# Fitting a minibinder to an archaeal PUA domain-containing protein

An arginine stood out on a loop of the target, a PUA domain-containing protein from Archaea. Its positive charge lay amid acidic side chains, exposed backbone and hydrophobic patches. The starting binder, 66 residues long, laid two helices across this site.

Target sequence: MDEELRRIRAIAEYQFGNGAGLALFPDDARIVHSRNTGRIRHIYLGSTLLATFRPNDGVFTLTIAAAKRLIADISDLAYTVTVREEVAEFISKGKNVFAKHVLSAGEKIRPGDEVIILTKAEVIGVGKALLLSEEMKAFKIGVAVKTRRGAETDA

Starting binder: MRERRRIFRSLARRIRRQAERTMRRAAKLLKSKDPEYRELGRIVVELAGRSYREDMGRLVLFVLAL

Computed backbone of the complex, before any changes:
């Protein structure tokens, strides 16, 4: 196994939990390096972008395709925010998640974490959590997740 | 060794930033006129401390296993 592939899988396991390395980055994943720094920057499966490495953060951001891979393979993925059905269309189009729309959120989520936004276990977006799970459940106003990609806008 | 050190530094900085963001929000909650939000602020302070310790511990174990 390629040493770089082992490393990105290890970071994915750290970031998202057991099983995330292989689920996110299969053997035929293609690693693209930054032209300026030579560091790992993007990971593709064929022509489909899966993840971008954020060197200042030391972790990945996800595409919808990658989020679907994680949800399909990991039954108890901790980095999810489940929202009310009535907001699914808005979030799929890239709108932010408000705290009042959150039905549940993984307890390991920290502000700044990449999270997968779900309704009825279907991936509708990915983005950056702004609140802890306890804050999302308690707040009646404010943004809980800054959506980076909606399922309809990533296609 | 150089790559392991780089990974540790980046992730440690991330954990510190997460704790700082959480504490800033907690400070605002503690000043709320709503007693429920003040109590949430106290809970968030405790969660920030516990989360920081847990996350740093997990980071050390991760880096040692690389």

All structures and binding effects described here were computed, and none was measured. Each candidate was built from, and compared with, the best design so far, called the incumbent.

## Arg14Ile, Arg17His and Thr22Leu

With Arg14Ile, Arg17His and Thr22Leu in helix 1, the binder was far less likely to bind, by the model. No reliable pose emerged. Binder Arg14 had packed on target Val59, hydrogen-bonded to the Gly112 backbone and formed a salt bridge with Asp113. Isoleucine cannot make those polar bonds, though the other replacements may have shared the blame.

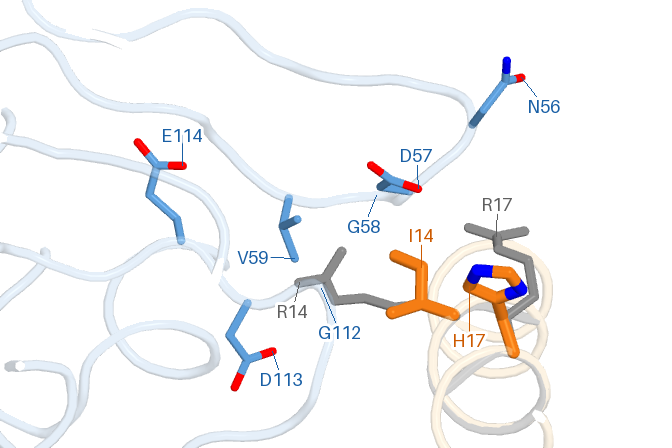
Arg14Ile and Arg17His laid onto the earlier pose near target Asn56, Gly112 and Asp113, with old side chains gray, new ones orange and target residues blue. In every panel, a dashed line is a polar contact in that particular model; a bond that most other predictions lack is treated as absent in the text.

## Arg13Val, Asp55Ser and Leu66Met

Arg13Val, Asp55Ser and Leu66Met were expected to reduce affinity sharply. The model could not place this binder confidently. Its positions 13 and 66 had only grazed the target, whereas Asp55 in helix 2 had paired with the loop arginine, target Arg110. Losing that charge was a plausible cause.

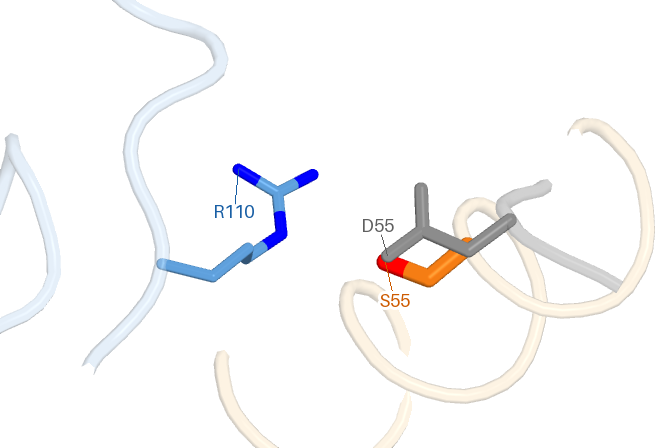
Asp55Ser beside target Arg110.

## Arg14Lys and Arg25Val

The helix 1 pair Arg14Lys and Arg25Val came out far behind in the prediction. No dependable pose was found. Binder Arg25 had packed on target Leu131 and Glu135, salt-bridged to Glu135 and hydrogen-bonded to the Leu130 backbone. Valine lacks that reach and charge, while lysine at 14 kept the charge but not arginine's broad bonding tip.

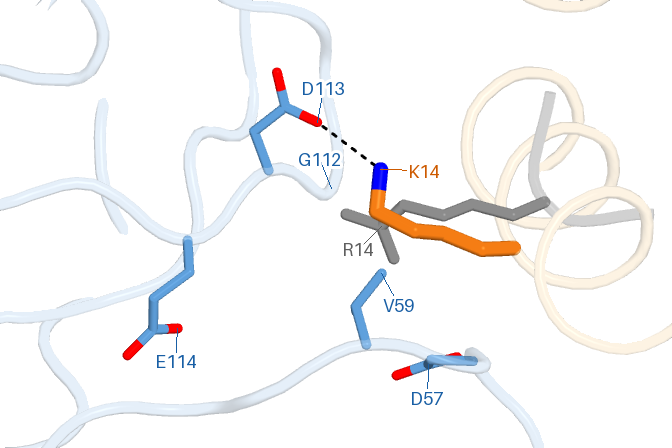
Arg14Lys near target Val59, Gly112 and Asp113.

## Arg6Phe, Val44Tyr and Ser51Asp

Arg6Phe, Val44Tyr and Ser51Asp were predicted to be very harmful. The binding pose became uncertain, although the binder had shed a positive charge near target Arg39 and gained an acid where Ser51 had touched target Arg110. Perhaps tyrosine was too bulky where binder Val44, in helix 2, had met target Glu135.

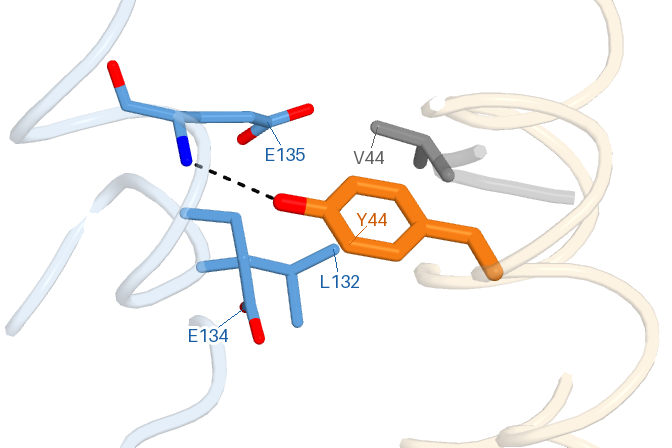
Val44Tyr near target Leu132, Glu134 and Glu135.

## Leu11Arg, Arg17Phe and Leu47Arg

The modelled interface deteriorated greatly with Leu11Arg, Arg17Phe and Leu47Arg. Yet binder Arg47 gained a salt bridge to target Glu134 and hydrogen bonds to Ser133 and the backbone of Glu107 through Ile109. Binder Arg11 also bonded to the target's Gly58 backbone, while Phe17 made no lasting contact. Arg47's proximity to target Arg110, or a charge replacing leucine against target Tyr14, may have outweighed these gains.

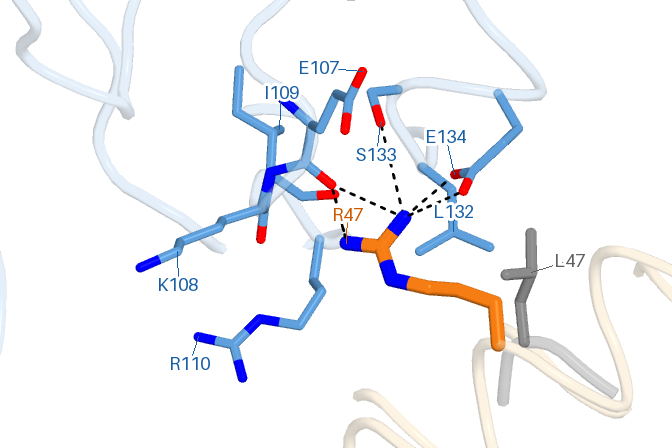
Leu47Arg near target Glu107, Lys108, Ile109, Arg110 and Glu134.

## Gln18Glu, Leu29Ser and Leu59Phe

Gln18Glu, Leu29Ser and Leu59Phe left the candidate much less likely to bind, by the model. In helix 1, Glu18 lost glutamine's hydrogen bonds to target Pro111 and Asp113, and Ser29 largely let go of target Phe139. Binder Phe59 gained packing on target Tyr14, apparently too little to offset an acid near Asp113 or the lost hydrophobic cover.

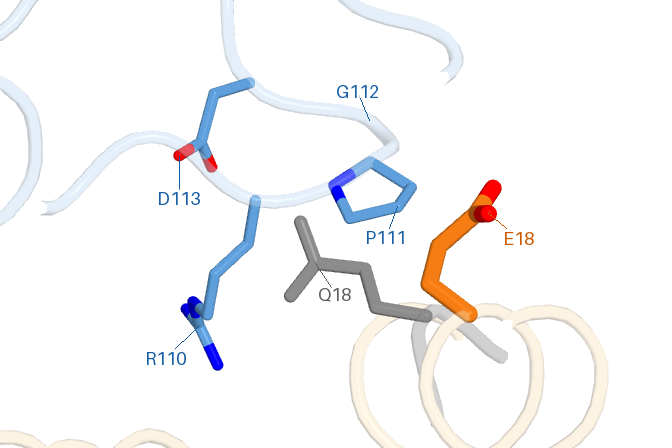
Gln18Glu beside target Arg110, Pro111, Gly112 and Asp113.

## Gln18Ala, Thr22Val and Ile43Lys

Gln18Ala, Thr22Val and Ile43Lys were expected to enhance affinity, and this candidate became the incumbent. Ala18 gave up glutamine's hydrogen bonds, so those were evidently dispensable. Val22 packed on target Pro111 as well as Leu132, a nonpolar patch suited to swapping a hydroxyl for a methyl. In helix 2, Lys43 formed a salt bridge with target Glu134, where isoleucine had made no stable contact. The credit could not be divided.

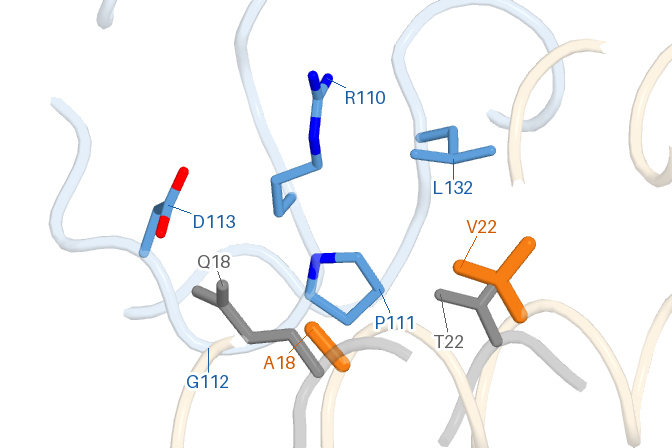
Gln18Ala and Thr22Val near target Pro111, Asp113 and Leu132.

## Arg14Asn, Val44Tyr and Asp55Gln

Arg14Asn, Val44Tyr and Asp55Gln fell far behind the new incumbent in the prediction. No trustworthy pose remained. Neutral amides could not renew the salt bridges to target Asp113 and Arg110, and tyrosine again brought bulk near target Glu135.

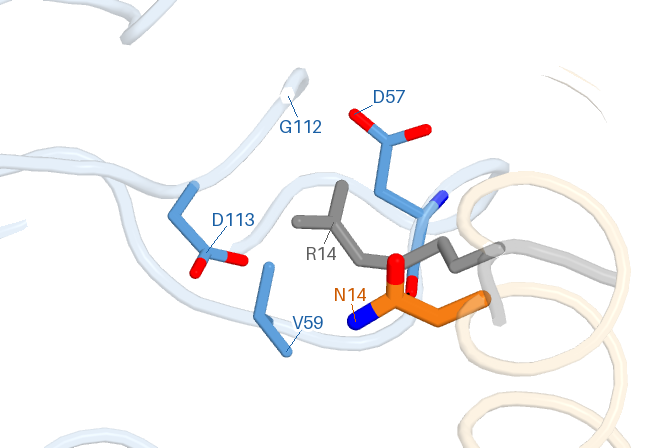
Arg14Asn near target Asp57, Val59, Gly112 and Asp113.

## Val44Leu and Ser51Ala

With Val44Leu and Ser51Ala in helix 2, the modelled interface improved, and both were carried forward. Leucine packed on target Glu135, which the incumbent's valine only brushed. Alanine traded serine's hydrogen bond to target Arg110 for simple packing. Both newcomers also favor helices more than their predecessors, which may have helped.

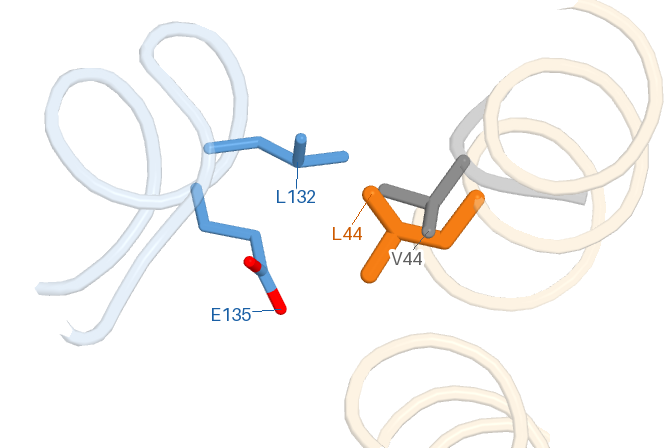
Val44Leu near target Leu132 and Glu135.

## Arg21Lys, Leu47Pro and Leu66Lys

Arg21Lys, Leu47Pro and Leu66Lys were predicted to do great harm. Binder Lys21 loosened its contact with target Pro111, and Lys66 stayed peripheral. Pro47 still touched target Glu134, but binder Lys43 lost its salt bridge there. Proline lacks a backbone NH and probably distorted helix 2.

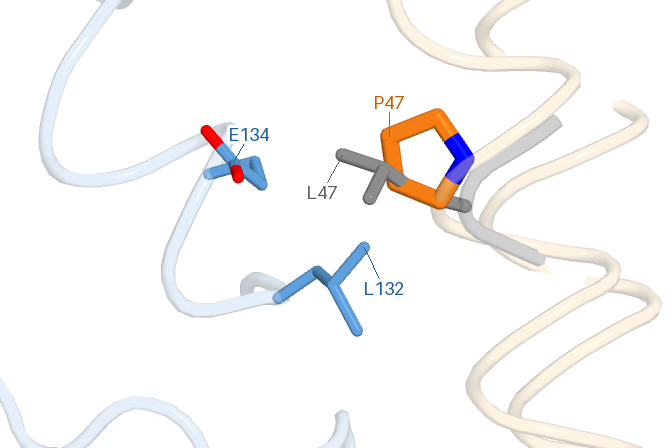
Leu47Pro near target Leu132 and Glu134.

## Arg25Glu, Lys43Glu and Arg58Tyr

By the model, Arg25Glu, Lys43Glu and Arg58Tyr made binding far less likely. No convincing pose survived. The charge reversals put acids where the binder had paired with target Glu135 and Glu134, presumably causing repulsion. Helix 2 also lost Arg58, which had packed on target Tyr14 and hydrogen-bonded to its backbone.

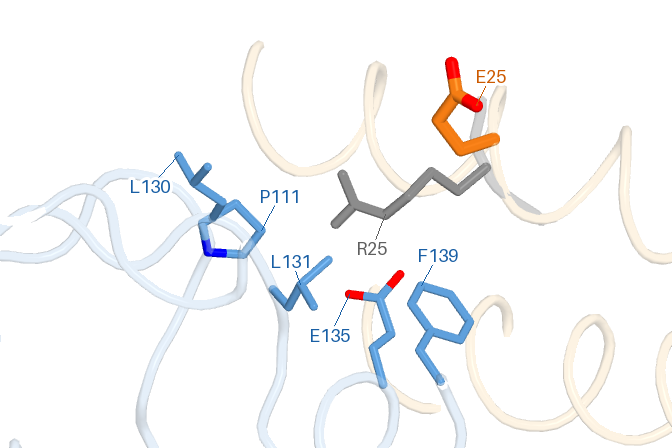
Arg25Glu laid onto the earlier pose near target Leu130, Leu131, Glu135 and Phe139.

## Ala27Gly, Lys43Thr and Leu47Ala

Ala27Gly, Lys43Thr and Leu47Ala came out about level in the prediction, so the incumbent stayed. Binder position 27 had no lasting target contact either way. Thr43 lost the salt bridge to target Glu134, while Ala47 still packed there and binder Leu44 reached target Phe139. Neither that bridge nor a large side chain at 47 seemed essential.

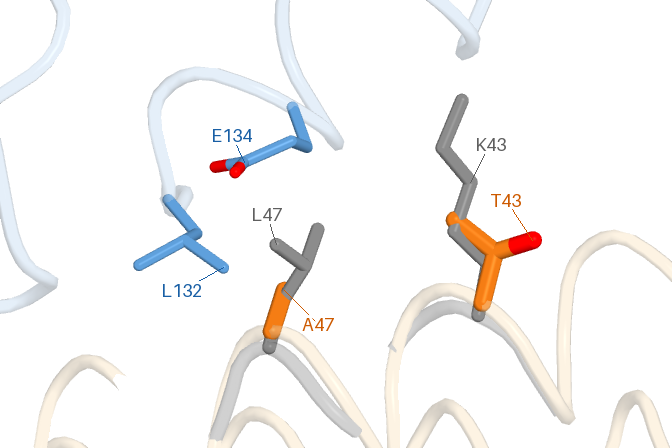
Leu47Ala and Lys43Thr near target Leu132 and Glu134.

## Arg25Lys, Leu47Ile and Leu66Val

Though chemically conservative, Arg25Lys, Leu47Ile and Leu66Val were expected to reduce affinity greatly. Binder Lys25 kept the salt bridge to target Glu135 and touched Phe139, but lost the Leu130 backbone bond and Leu131 packing. Contacts at binder positions 47 and 66 hardly changed, suggesting that position 25 needed more than positive charge.

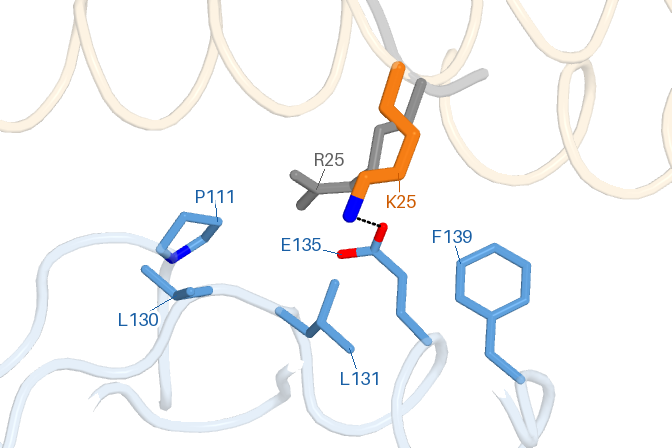
Arg25Lys near target Leu130, Leu131, Glu135 and Phe139.

## Ile7Val, Ser10Ile and Arg21Ser

Ile7Val, Ser10Ile and Arg21Ser, all in helix 1, were predicted to be helpful and passed into a new incumbent. Ile10 packed on target Asp57, where serine had only skimmed the surface. Val7 grazed target Arg7, and Ser21 retained contact with target Pro111. Isoleucine's fuller packing was a possible explanation, but it was not tested alone.

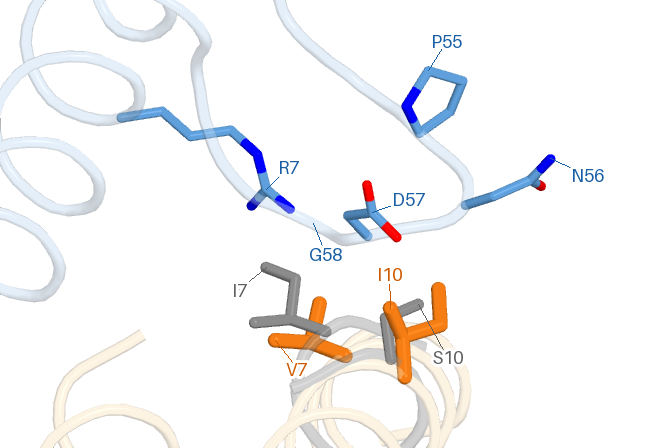
Ser10Ile and Ile7Val near target Arg7, Pro55, Asn56 and Asp57.

## Arg25Met, Leu44Ala and Arg58Asp

Under Arg25Met, Leu44Ala and Arg58Asp, the modelled interface deteriorated severely. Binder Met25 held only target Phe139, being unable to replace arginine's polar bonds. Ala44 drew back from target Glu135, and Asp58 lost the backbone bond to target Tyr14 and most of the packing. Any of these losses could have mattered.

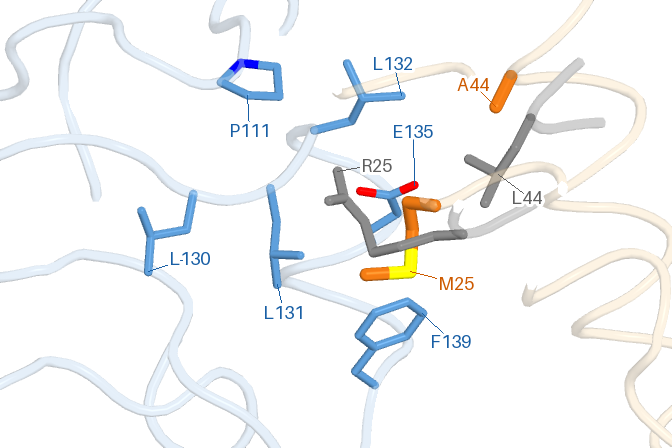
Arg25Met and Leu44Ala near target Leu130, Leu132, Glu135 and Phe139.

## Leu11Asp and Arg58Pro

Leu11Asp and Arg58Pro trailed far behind in the prediction. The model found no credible pose. Both binder positions had packed on target Tyr14, with Leu11 also touching Gly58. Aspartate probably suited that aromatic surface poorly, while proline could not offer arginine's hydrogen bond and may have kinked helix 2.

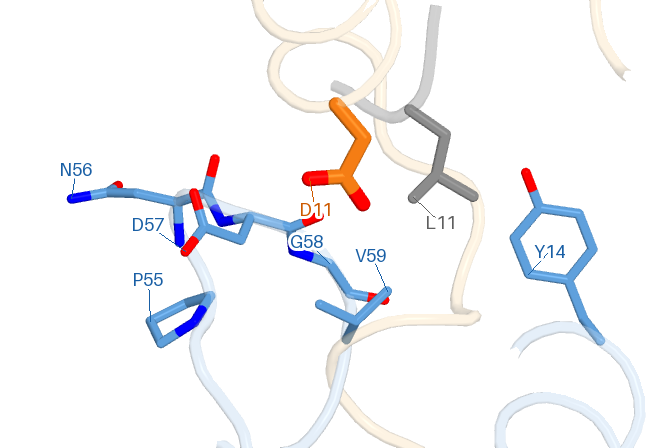
Leu11Asp laid onto the earlier pose near target Tyr14, Gly58 and Val59.

## Arg14Gln, Lys43Arg and Leu44Ile

Arg14Gln, Lys43Arg and Leu44Ile were predicted to be harmless but no real gain, and were not kept. Binder Gln14 abandoned target Val59, Gly112 and Asp113, instead bonding to the Asn56 backbone and packing on Asp57. Binder Arg43 and Ile44 preserved the Glu134 salt bridge and Glu135 packing. Arg14 was thus replaceable here, and its salt bridge alone seemed an insufficient explanation for earlier setbacks.

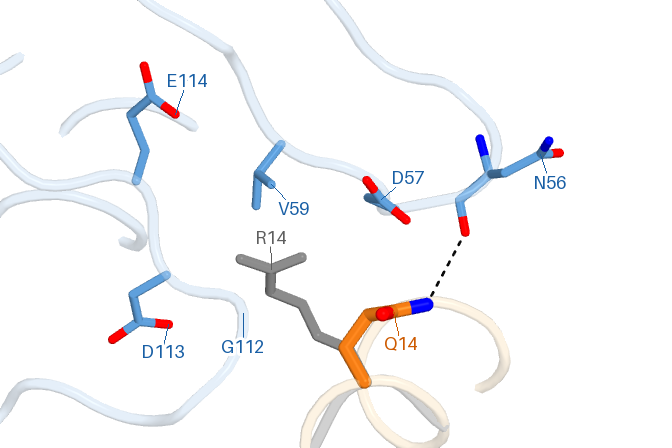
Arg14Gln near target Asn56, Asp57, Gly112 and Asp113.

## What this target wants from a binder

The best design carried Ile7Val, Ser10Ile, Gln18Ala, Arg21Ser, Thr22Val, Ile43Lys, Val44Leu and Ser51Ala. It came out far ahead of the start in the prediction, with a confidently modelled interface.

Final binder: MRERRRVFRILARRIRRAAESVMRRAAKLLKSKDPEYRELGRKLVELAGRAYREDMGRLVLFVLAL

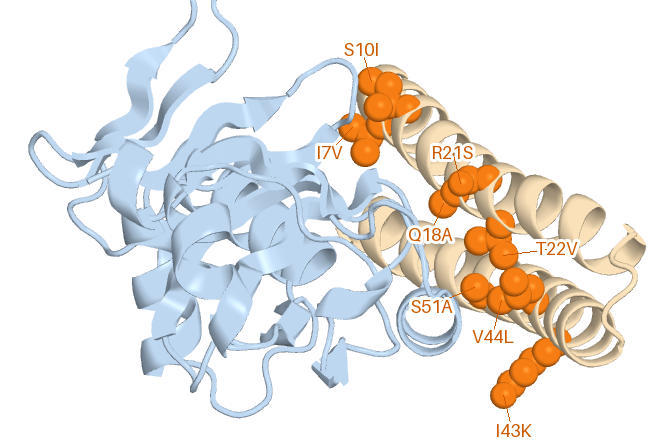
The final complex, with the target pale blue, the binder pale orange and side chains that differ from the start as orange spheres.

Because replacements came in groups, single-position lessons remained inferences. The predictions most consistently favored binder Arg25, which joined target Glu135, the Leu130 backbone, Leu131 and Phe139. They also favored keeping Leu11 and Arg58 against target Tyr14, and Asp55 against target Arg110. Binder Glu54 on Arg110, Phe62 on Tyr14 and Leu40 on Phe139 supported the interface but were never varied.

Elsewhere, the predictions favored aliphatic binder side chains: Ile10 on target Asp57, Ala18 and Val22 on Pro111, Leu29 on Phe139, leucine or isoleucine at 44 on Glu135, and Ala51 on Arg110. Binder position 14 accepted arginine or glutamine, each bonding to target backbone. Position 43 accepted lysine, arginine or threonine, and 47 accepted leucine or alanine.

The predictions argued against acids facing target Asp113, Glu134 or Glu135, charge at binder position 11, tyrosine at 44, proline within helix 2, and any tested substitute for Arg25, even lysine.